Interviewer: The surface this binder covers is a mostly helical patch on a Bacillales protein annotated as S-adenosylmethionine decarboxylase or arginine decarboxylase.

The target sequence: MYKRILHDGKLCYGKHAMFHLVNCNEHILSIEAVQTFITALVQEIKMVAFGGCQCFRFGEGDEIGLSGVQLIYTSSITIHTNDLHREGYLDVFSCKDFSEDQVTDSINKFFLPERVECQTIFRE

The starting minibinder, 73 residues long: GKKSPKEKAEEKLAAFEAAGISSSKPSMDGYILLFDIAKTLGVESQEFQEVLNQFAQGKLTLEEAALKLISSQ

The two are predicted to dock like this:
Amino acid sequence: MYKRILHDGKLCYGKHAMFHLVNCNEHILSIEAVQTFITALVQEIKMVAFGGCQCFRFGEGDEIGLSGVQLIYTSSITIHTNDLHREGYLDVFSCKDFSEDQVTDSINKFFLPERVECQTIFRE
Amino acid sequence: GKKSPKEKAEEKLAAFEAAGISSSKPSMDGYILLFDIAKTLGVESQEFQEVLNQFAQGKLTLEEAALKLISSQ
């Protein structure tokens, strides 16, 4: 079945959860730490990675940060960070359901942020 | 005396095991340990990613993954 996520009585294609990570520990500054986190998260929310996790540092001045991308069989996970502010913007988009609480718990444990804010959109 | 990176990594693994956390399945604590060990040892990024992926796929237990990183040094 193509559309499998039930939301408000309607079958949707996918769940797109967006997380704002505020004032993280030093892991947010490390390519290897971000790759480790994404690899761990894929397993924690019971998804299956497709290919490797790519993560690169780029940008200029106060915009320098990391961008990480991991394809999963049910869509993708991306993260974008800022070095100066120790902030992160994590997207989990999947046509297979997952728990935002599990993602938040993983974020809190790995990055120890001051706070995590989450918004979820269901894609018809 | 001053401990080598390899001795420090071995201590981290021993302390983790002494805490009684299961090492038979991946957990966030296990991923944090492997990252910390790899950082302590200065493991090359590609080598670390290979071990990390094997651990995530269940091909290595946590202890096997940690020892693989340590023995590569």

How do they meet?

Designer: Mainly through the binder's second and third helices, which cover the target from Glu32 to Ala40 and around Lys109 and Phe110. Every structure and outcome here is computed, not measured.

Interviewer: The first step changes leucine 52 to glutamine in binder helix 3, where leucine rests on target Thr36 and Thr39. Is the binder predicted to attach better?

Designer: No, far less well. Glutamine hydrogen-bonds to Thr36 but gives up the packing, and contacts elsewhere loosen. One polar bond probably cannot replace that nonpolar fit.

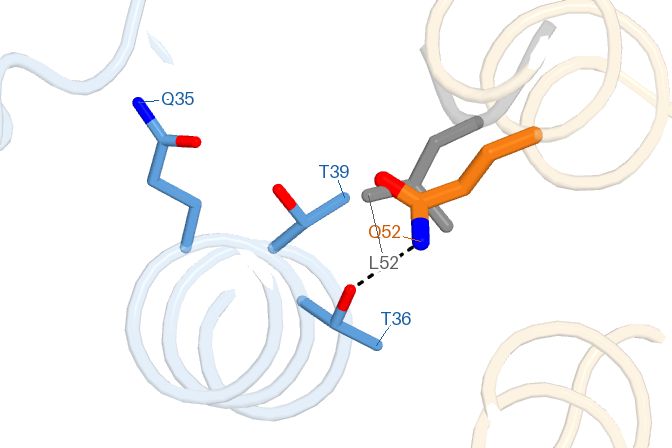
Leucine 52 to glutamine, with the old side chain gray, the new one orange, and target Gln35, Thr36 and Thr39 blue. Here and below, any dashes link polar atoms that lie close in one sampled model; the text counts only contacts that most of the models share.

Interviewer: Imagine changing phenylalanine 35 to isoleucine in helix 2. The ring touches target His27, Glu32, Ala33 and Thr36. How would affinity compare?

Designer: Predicted affinity is lower. Isoleucine reaches target Phe110 but loses His27 and Thr36, suggesting that this patch needs a broad ring.

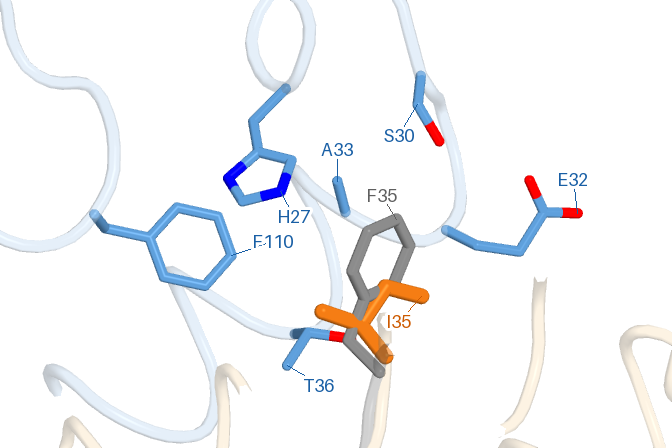
Phenylalanine 35 to isoleucine, beside target His27, Glu32, Ala33, Thr36 and Phe110.

Interviewer: Back over target Thr36 and Thr39, does the binder hold as well after changing leucine 52 to phenylalanine?

Designer: No, its modelled hold is much weaker. The ring keeps both threonines and adds target Ala40, but binder Tyr31, Ser45 and Gln49 lose packing. Its bulk may disturb their seating.

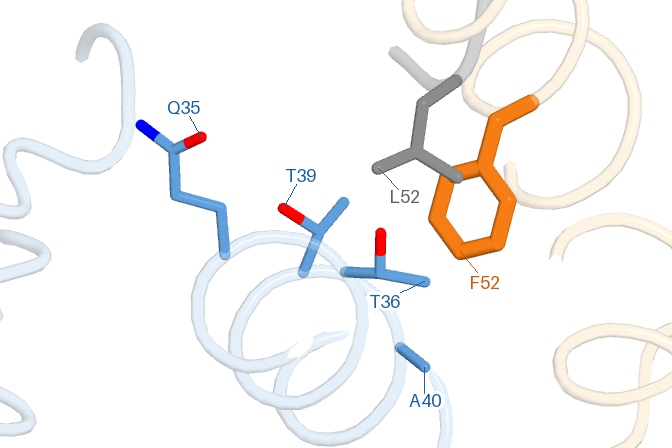
Leucine 52 to phenylalanine, beside target Thr36, Thr39 and Ala40.

Interviewer: In helix 2, Met28 lies against target Ala40, Ser106, Lys109 and Phe110. Does binding drop on changing methionine 28 to histidine?

Designer: Yes, predicted binding drops sharply. No reliable bound arrangement emerges, so I can only suspect that a rigid, polar ring fits poorly.

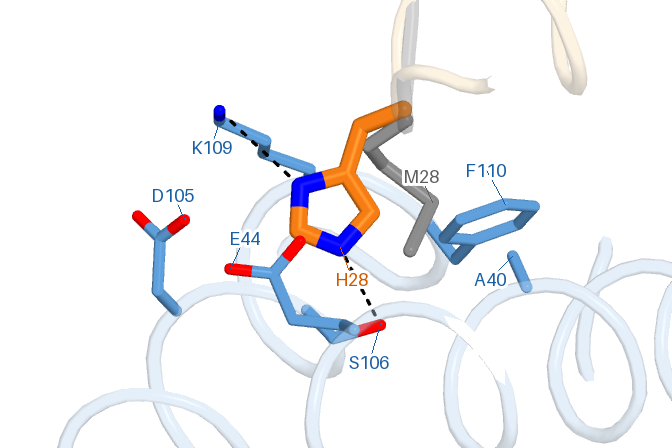
Methionine 28 to histidine, beside target Ala40, Ser106, Lys109 and Phe110.

Interviewer: Take phenylalanine 35 to glutamine, removing the ring beside target His27 and Ala33. Which binds more tightly, this variant or the current lead?

Designer: The current lead, by a wide predicted margin. The variant's placement is uncertain, but the result fits a need for an aromatic face.

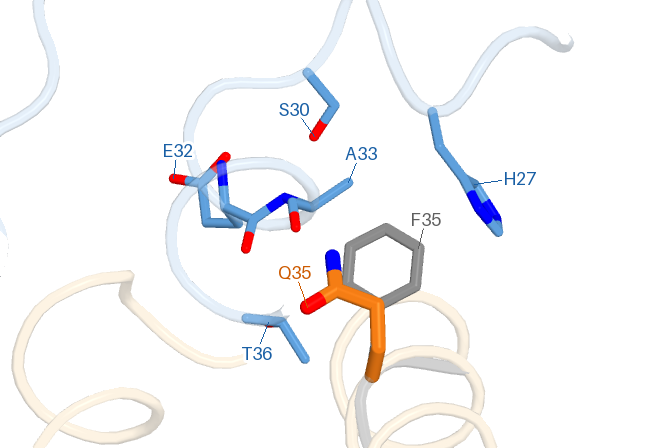
Phenylalanine 35 to glutamine, overlaid on the earlier design's pose near target His27, Glu32, Ala33 and Thr36.

Interviewer: Does changing leucine 52 to tyrosine, over those two target threonines, improve attachment?

Designer: No, predicted attachment is far poorer, with no trustworthy pose to inspect. Like phenylalanine, tyrosine may be too bulky.

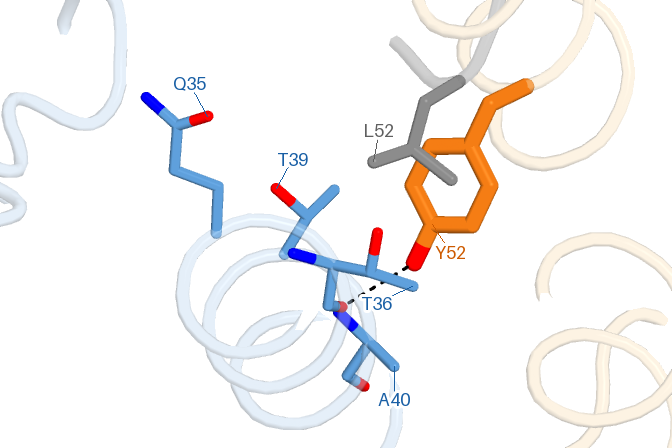
Leucine 52 to tyrosine, beside target Thr36, Thr39 and Ala40.

Interviewer: Tyr31, in binder helix 2, covers target Thr36, Thr39 and Ala40. How would affinity compare after changing tyrosine 31 to leucine?

Designer: Computed affinity is much lower. Leucine keeps Thr39 and Ala40, but both it and binder Leu52 lose Thr36. The ring may help seat both helices.

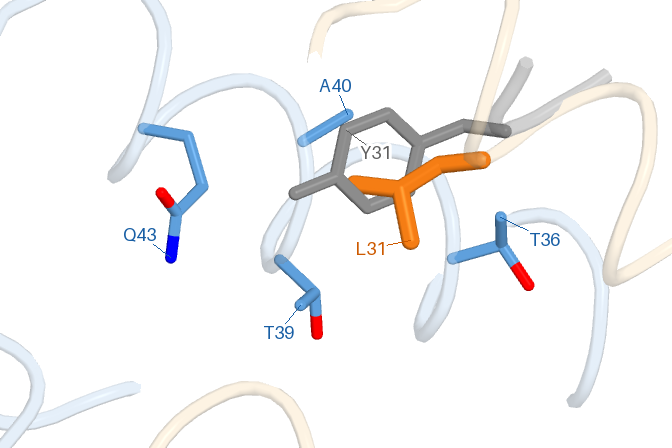
Tyrosine 31 to leucine, beside target Thr36, Thr39 and Ala40.

Interviewer: Its neighbour Ile32 leans on target Lys109 and Phe110. Does the binder hold as well after changing isoleucine 32 to arginine?

Designer: No, it is expected to hold far less well. Its contacts are uncertain, though a charge plausibly suits this nonpolar contact poorly.

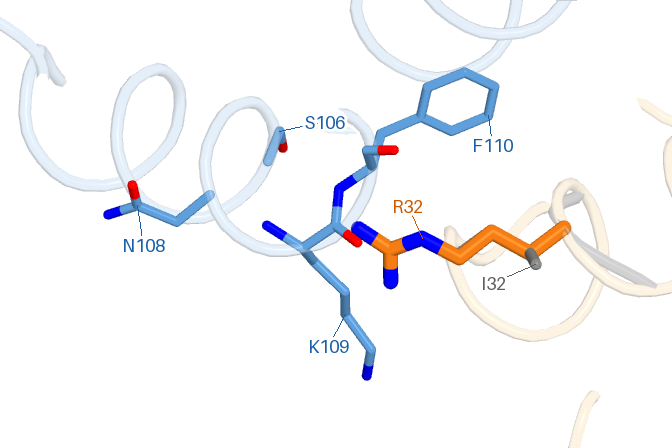
Isoleucine 32 to arginine, overlaid on the earlier design's pose near target Lys109 and Phe110.

Interviewer: Does binding go down on changing methionine 28 to isoleucine, where methionine spans target Ala40, Ser106, Lys109 and Phe110?

Designer: Yes, predicted binding falls. Isoleucine retains only Lys109 and Phe110. It is hydrophobic, but apparently lacks methionine's flexible reach.

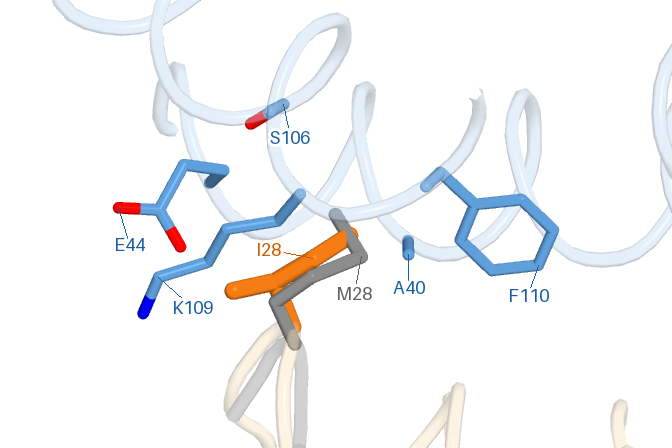
Methionine 28 to isoleucine, beside target Ala40, Ser106, Lys109 and Phe110.

Interviewer: Consider isoleucine 32 to glutamate, at the contact with target Lys109 and Phe110. Which version binds more tightly?

Designer: The current lead is predicted to be far tighter. Glutamate touches only Phe110 and forms no salt bridge with Lys109, so its charge probably goes uncompensated.

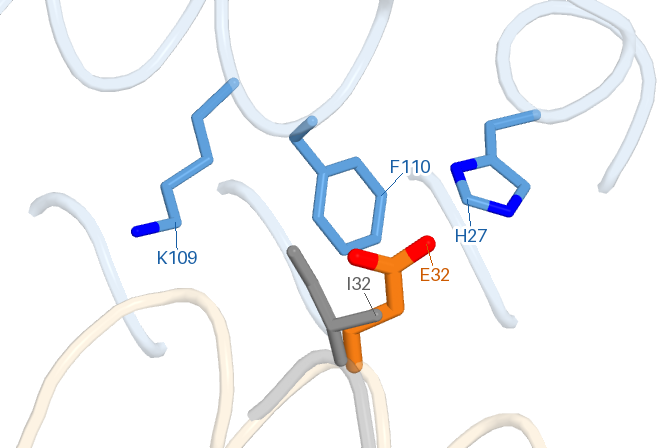
Isoleucine 32 to glutamate, beside target His27, Lys109 and Phe110.

Interviewer: At that same contact, does changing isoleucine 32 to tyrosine make the binder attach better?

Designer: No, modelled attachment is weaker. Tyrosine keeps both partners and adds target Thr36, so the contacts don't explain the loss. The starting design remains the current lead.

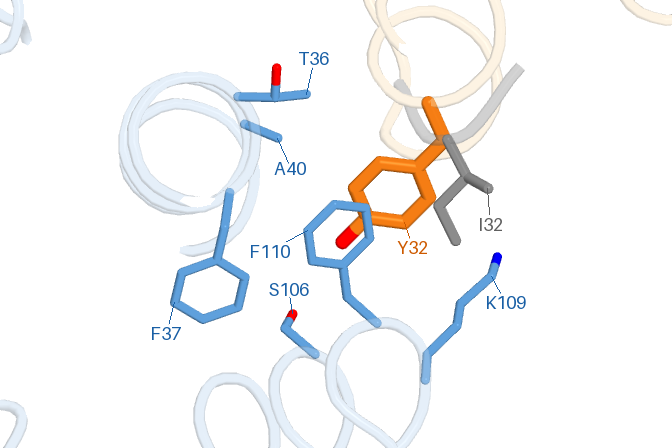
Isoleucine 32 to tyrosine, beside target Thr36, Lys109 and Phe110.

Interviewer: In helix 3, Phe48 just grazes target Glu32 and Thr36. Imagine changing phenylalanine 48 to tyrosine. What happens to affinity?

Designer: Predicted affinity is higher, and this becomes the current lead. Tyrosine settles against Glu32 and hydrogen-bonds to Thr36. The added hydroxyl likely anchors a loosely engaged ring.

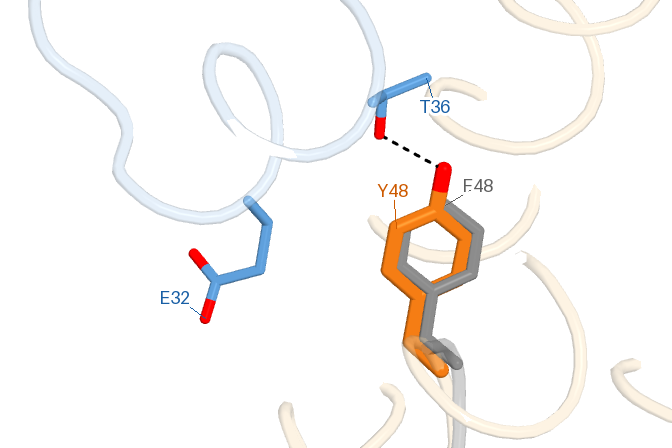
Phenylalanine 48 to tyrosine, beside target Glu32 and Thr36.

Interviewer: The next step changes serine 22 to lysine, at a binder loop position without lasting target contact. Does it hold as well?

Designer: Yes, about as well in the prediction. Lysine finds no steady partner either. Binder Pro26 and Tyr31 pick up contacts with target Gln43 to no evident benefit, and the mutation is not kept.

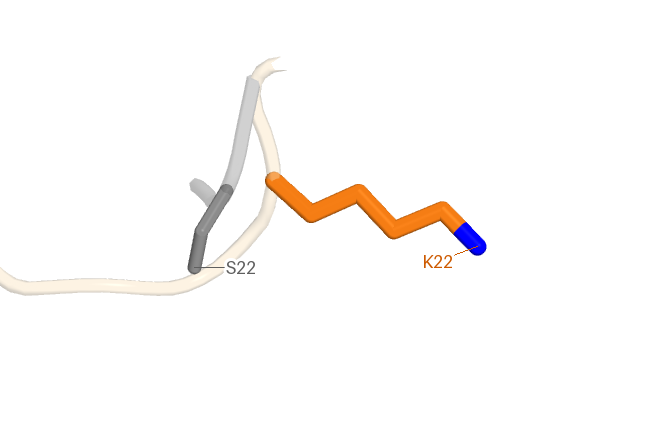
Serine 22 to lysine, with no target residue near enough to draw.

Interviewer: In helix 3, Gln49 touches and hydrogen-bonds to target Gln35. Does binding decline on changing glutamine 49 to leucine?

Designer: No, predicted binding rises, and Leu49 joins Tyr48 in the current lead. Leucine packs against Gln35 without the hydrogen bond. Perhaps that bond was worth little in competition with water, while leucine buries nonpolar surface and favors a helix.

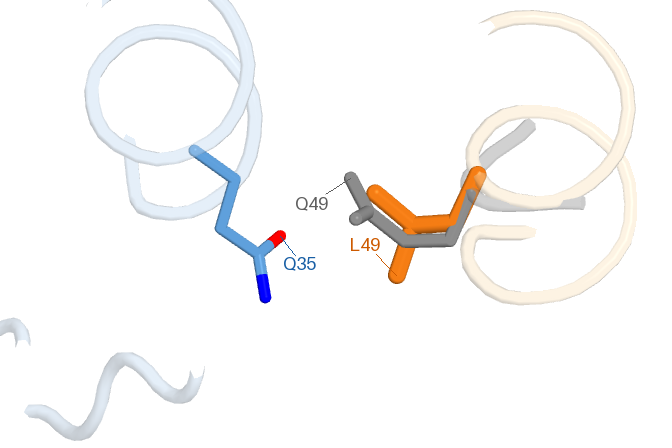
Glutamine 49 to leucine, beside target Gln35.

Interviewer: Now take phenylalanine 35 to tyrosine, where the ring meets target His27, Glu32, Ala33 and Thr36. Which version is tighter?

Designer: Neither; the predictions look equivalent, so phenylalanine stays. Tyrosine preserves those contacts and adds a hydrogen bond to target Ser30. The shared ring seems to be what matters.

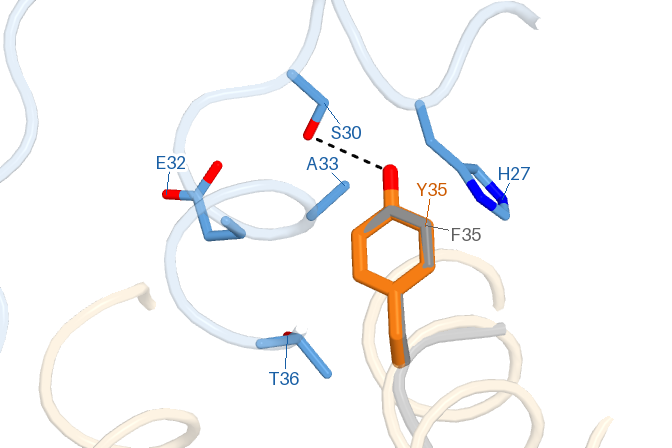
Phenylalanine 35 to tyrosine, beside target His27, Ser30, Glu32, Ala33 and Thr36.

Interviewer: In helix 2, Asp29 rests against target Lys109 and forms a salt bridge with it. Does changing aspartate 29 to leucine improve attachment?

Designer: No, the binder is predicted to attach less well. Leucine makes no lasting target contact, suggesting that charge pairing keeps this position engaged.

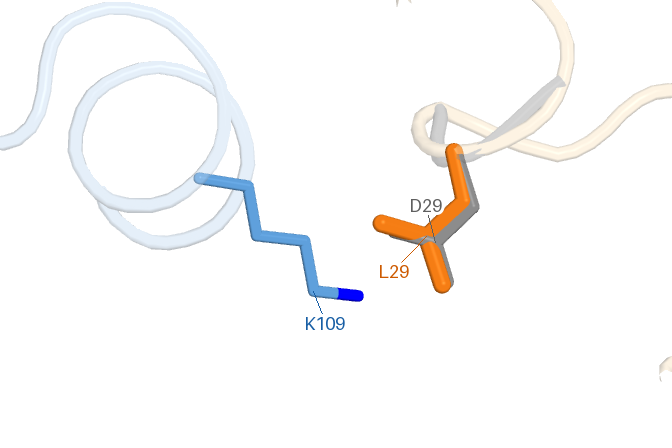
Aspartate 29 to leucine, beside target Lys109.

Interviewer: In the current lead, loop residue Pro26 has no stable target partner. How would affinity compare after changing proline 26 to aspartate?

Designer: Computed affinity is higher, and the mutation is carried forward. Aspartate forms a salt bridge with target Lys46, while binder Lys25 hydrogen-bonds to target Gln43. The charge pair probably helps, though packing also shifts: binder Met28 trades target Ser106 for Glu44, and binder Tyr31 leaves target Thr36.

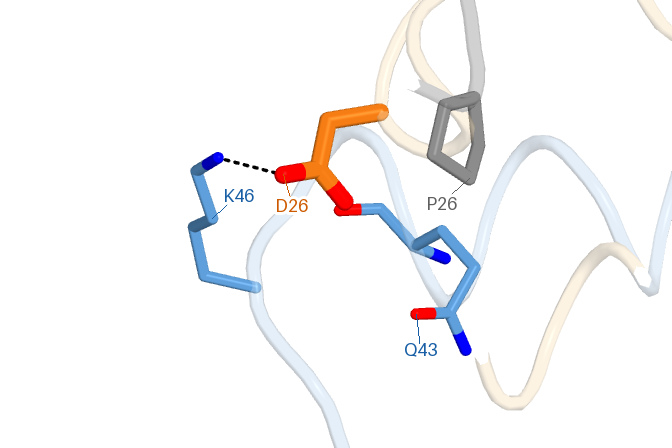
Proline 26 to aspartate, with the old binder overlaid on the new pose near target Gln43 and Lys46.

Interviewer: Next along that loop, Ser27 only brushes target Glu44. Does the binder hold as well after changing serine 27 to lysine?

Designer: No, its predicted hold weakens. Lysine hardly engages Glu44, and the salt bridge to target Lys46 disappears, along with hydrogen bonds to target Gln43 and Glu44. The added positive charge may unsettle the loop.

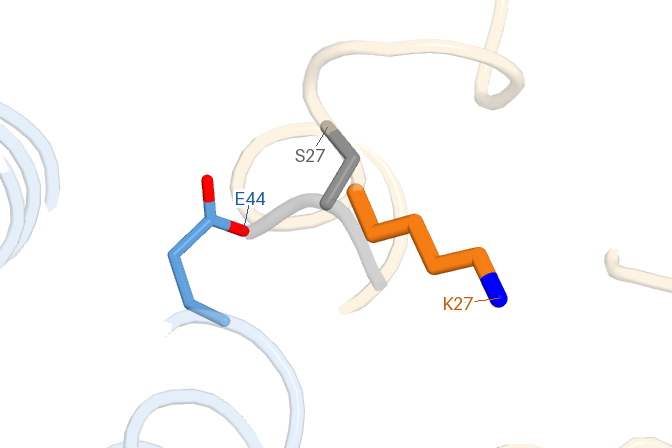
Serine 27 to lysine, beside target Glu44.

Interviewer: Which design comes out best overall?

Designer: The one combining phenylalanine 48 to tyrosine, glutamine 49 to leucine and proline 26 to aspartate. It is predicted to bind far better than the start, with a confidently modelled interface.

Its sequence: GKKSPKEKAEEKLAAFEAAGISSSKDSMDGYILLFDIAKTLGVESQEYLEVLNQFAQGKLTLEEAALKLISSQ

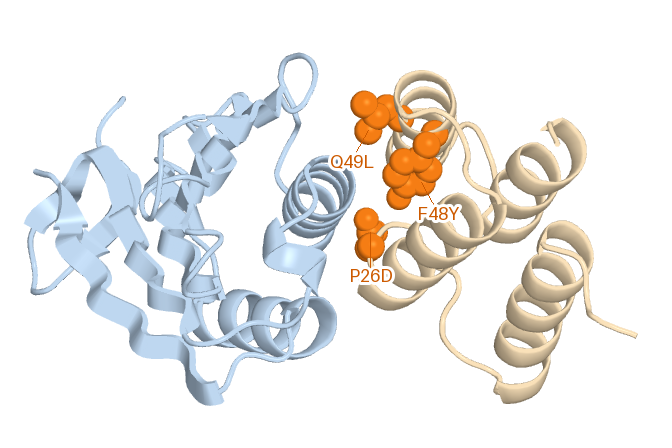
The final complex, with the target pale blue, the binder pale orange, and side chains that differ from the start as orange spheres.

Interviewer: What does this target want from a binder?

Designer: The predictions favor a closely fitted, largely nonpolar centre. On the binder, that means a long, flexible Met28 reaching from target Ala40 to Phe110, a compact Ile32 against target Lys109 and Phe110, and Leu52 over target Thr36 and Thr39. They also favor aromatic rings: Tyr31 over target Ala40, and phenylalanine or tyrosine at 35 against target His27, Glu32 and Ala33.

Around that centre, they favor binder Asp26 and Asp29 paired with target Lys46 and Lys109 respectively, Tyr48 hydrogen-bonded to target Thr36, and Leu49 against target Gln35.

They argue against histidine or isoleucine at binder position 28, a charge or tyrosine at 32, glutamine or large rings at 52, lysine at 27, and giving up the rings at 31 and 35 or the acid at 29. The predicted gains all come from refining the edges while leaving the central residues in place.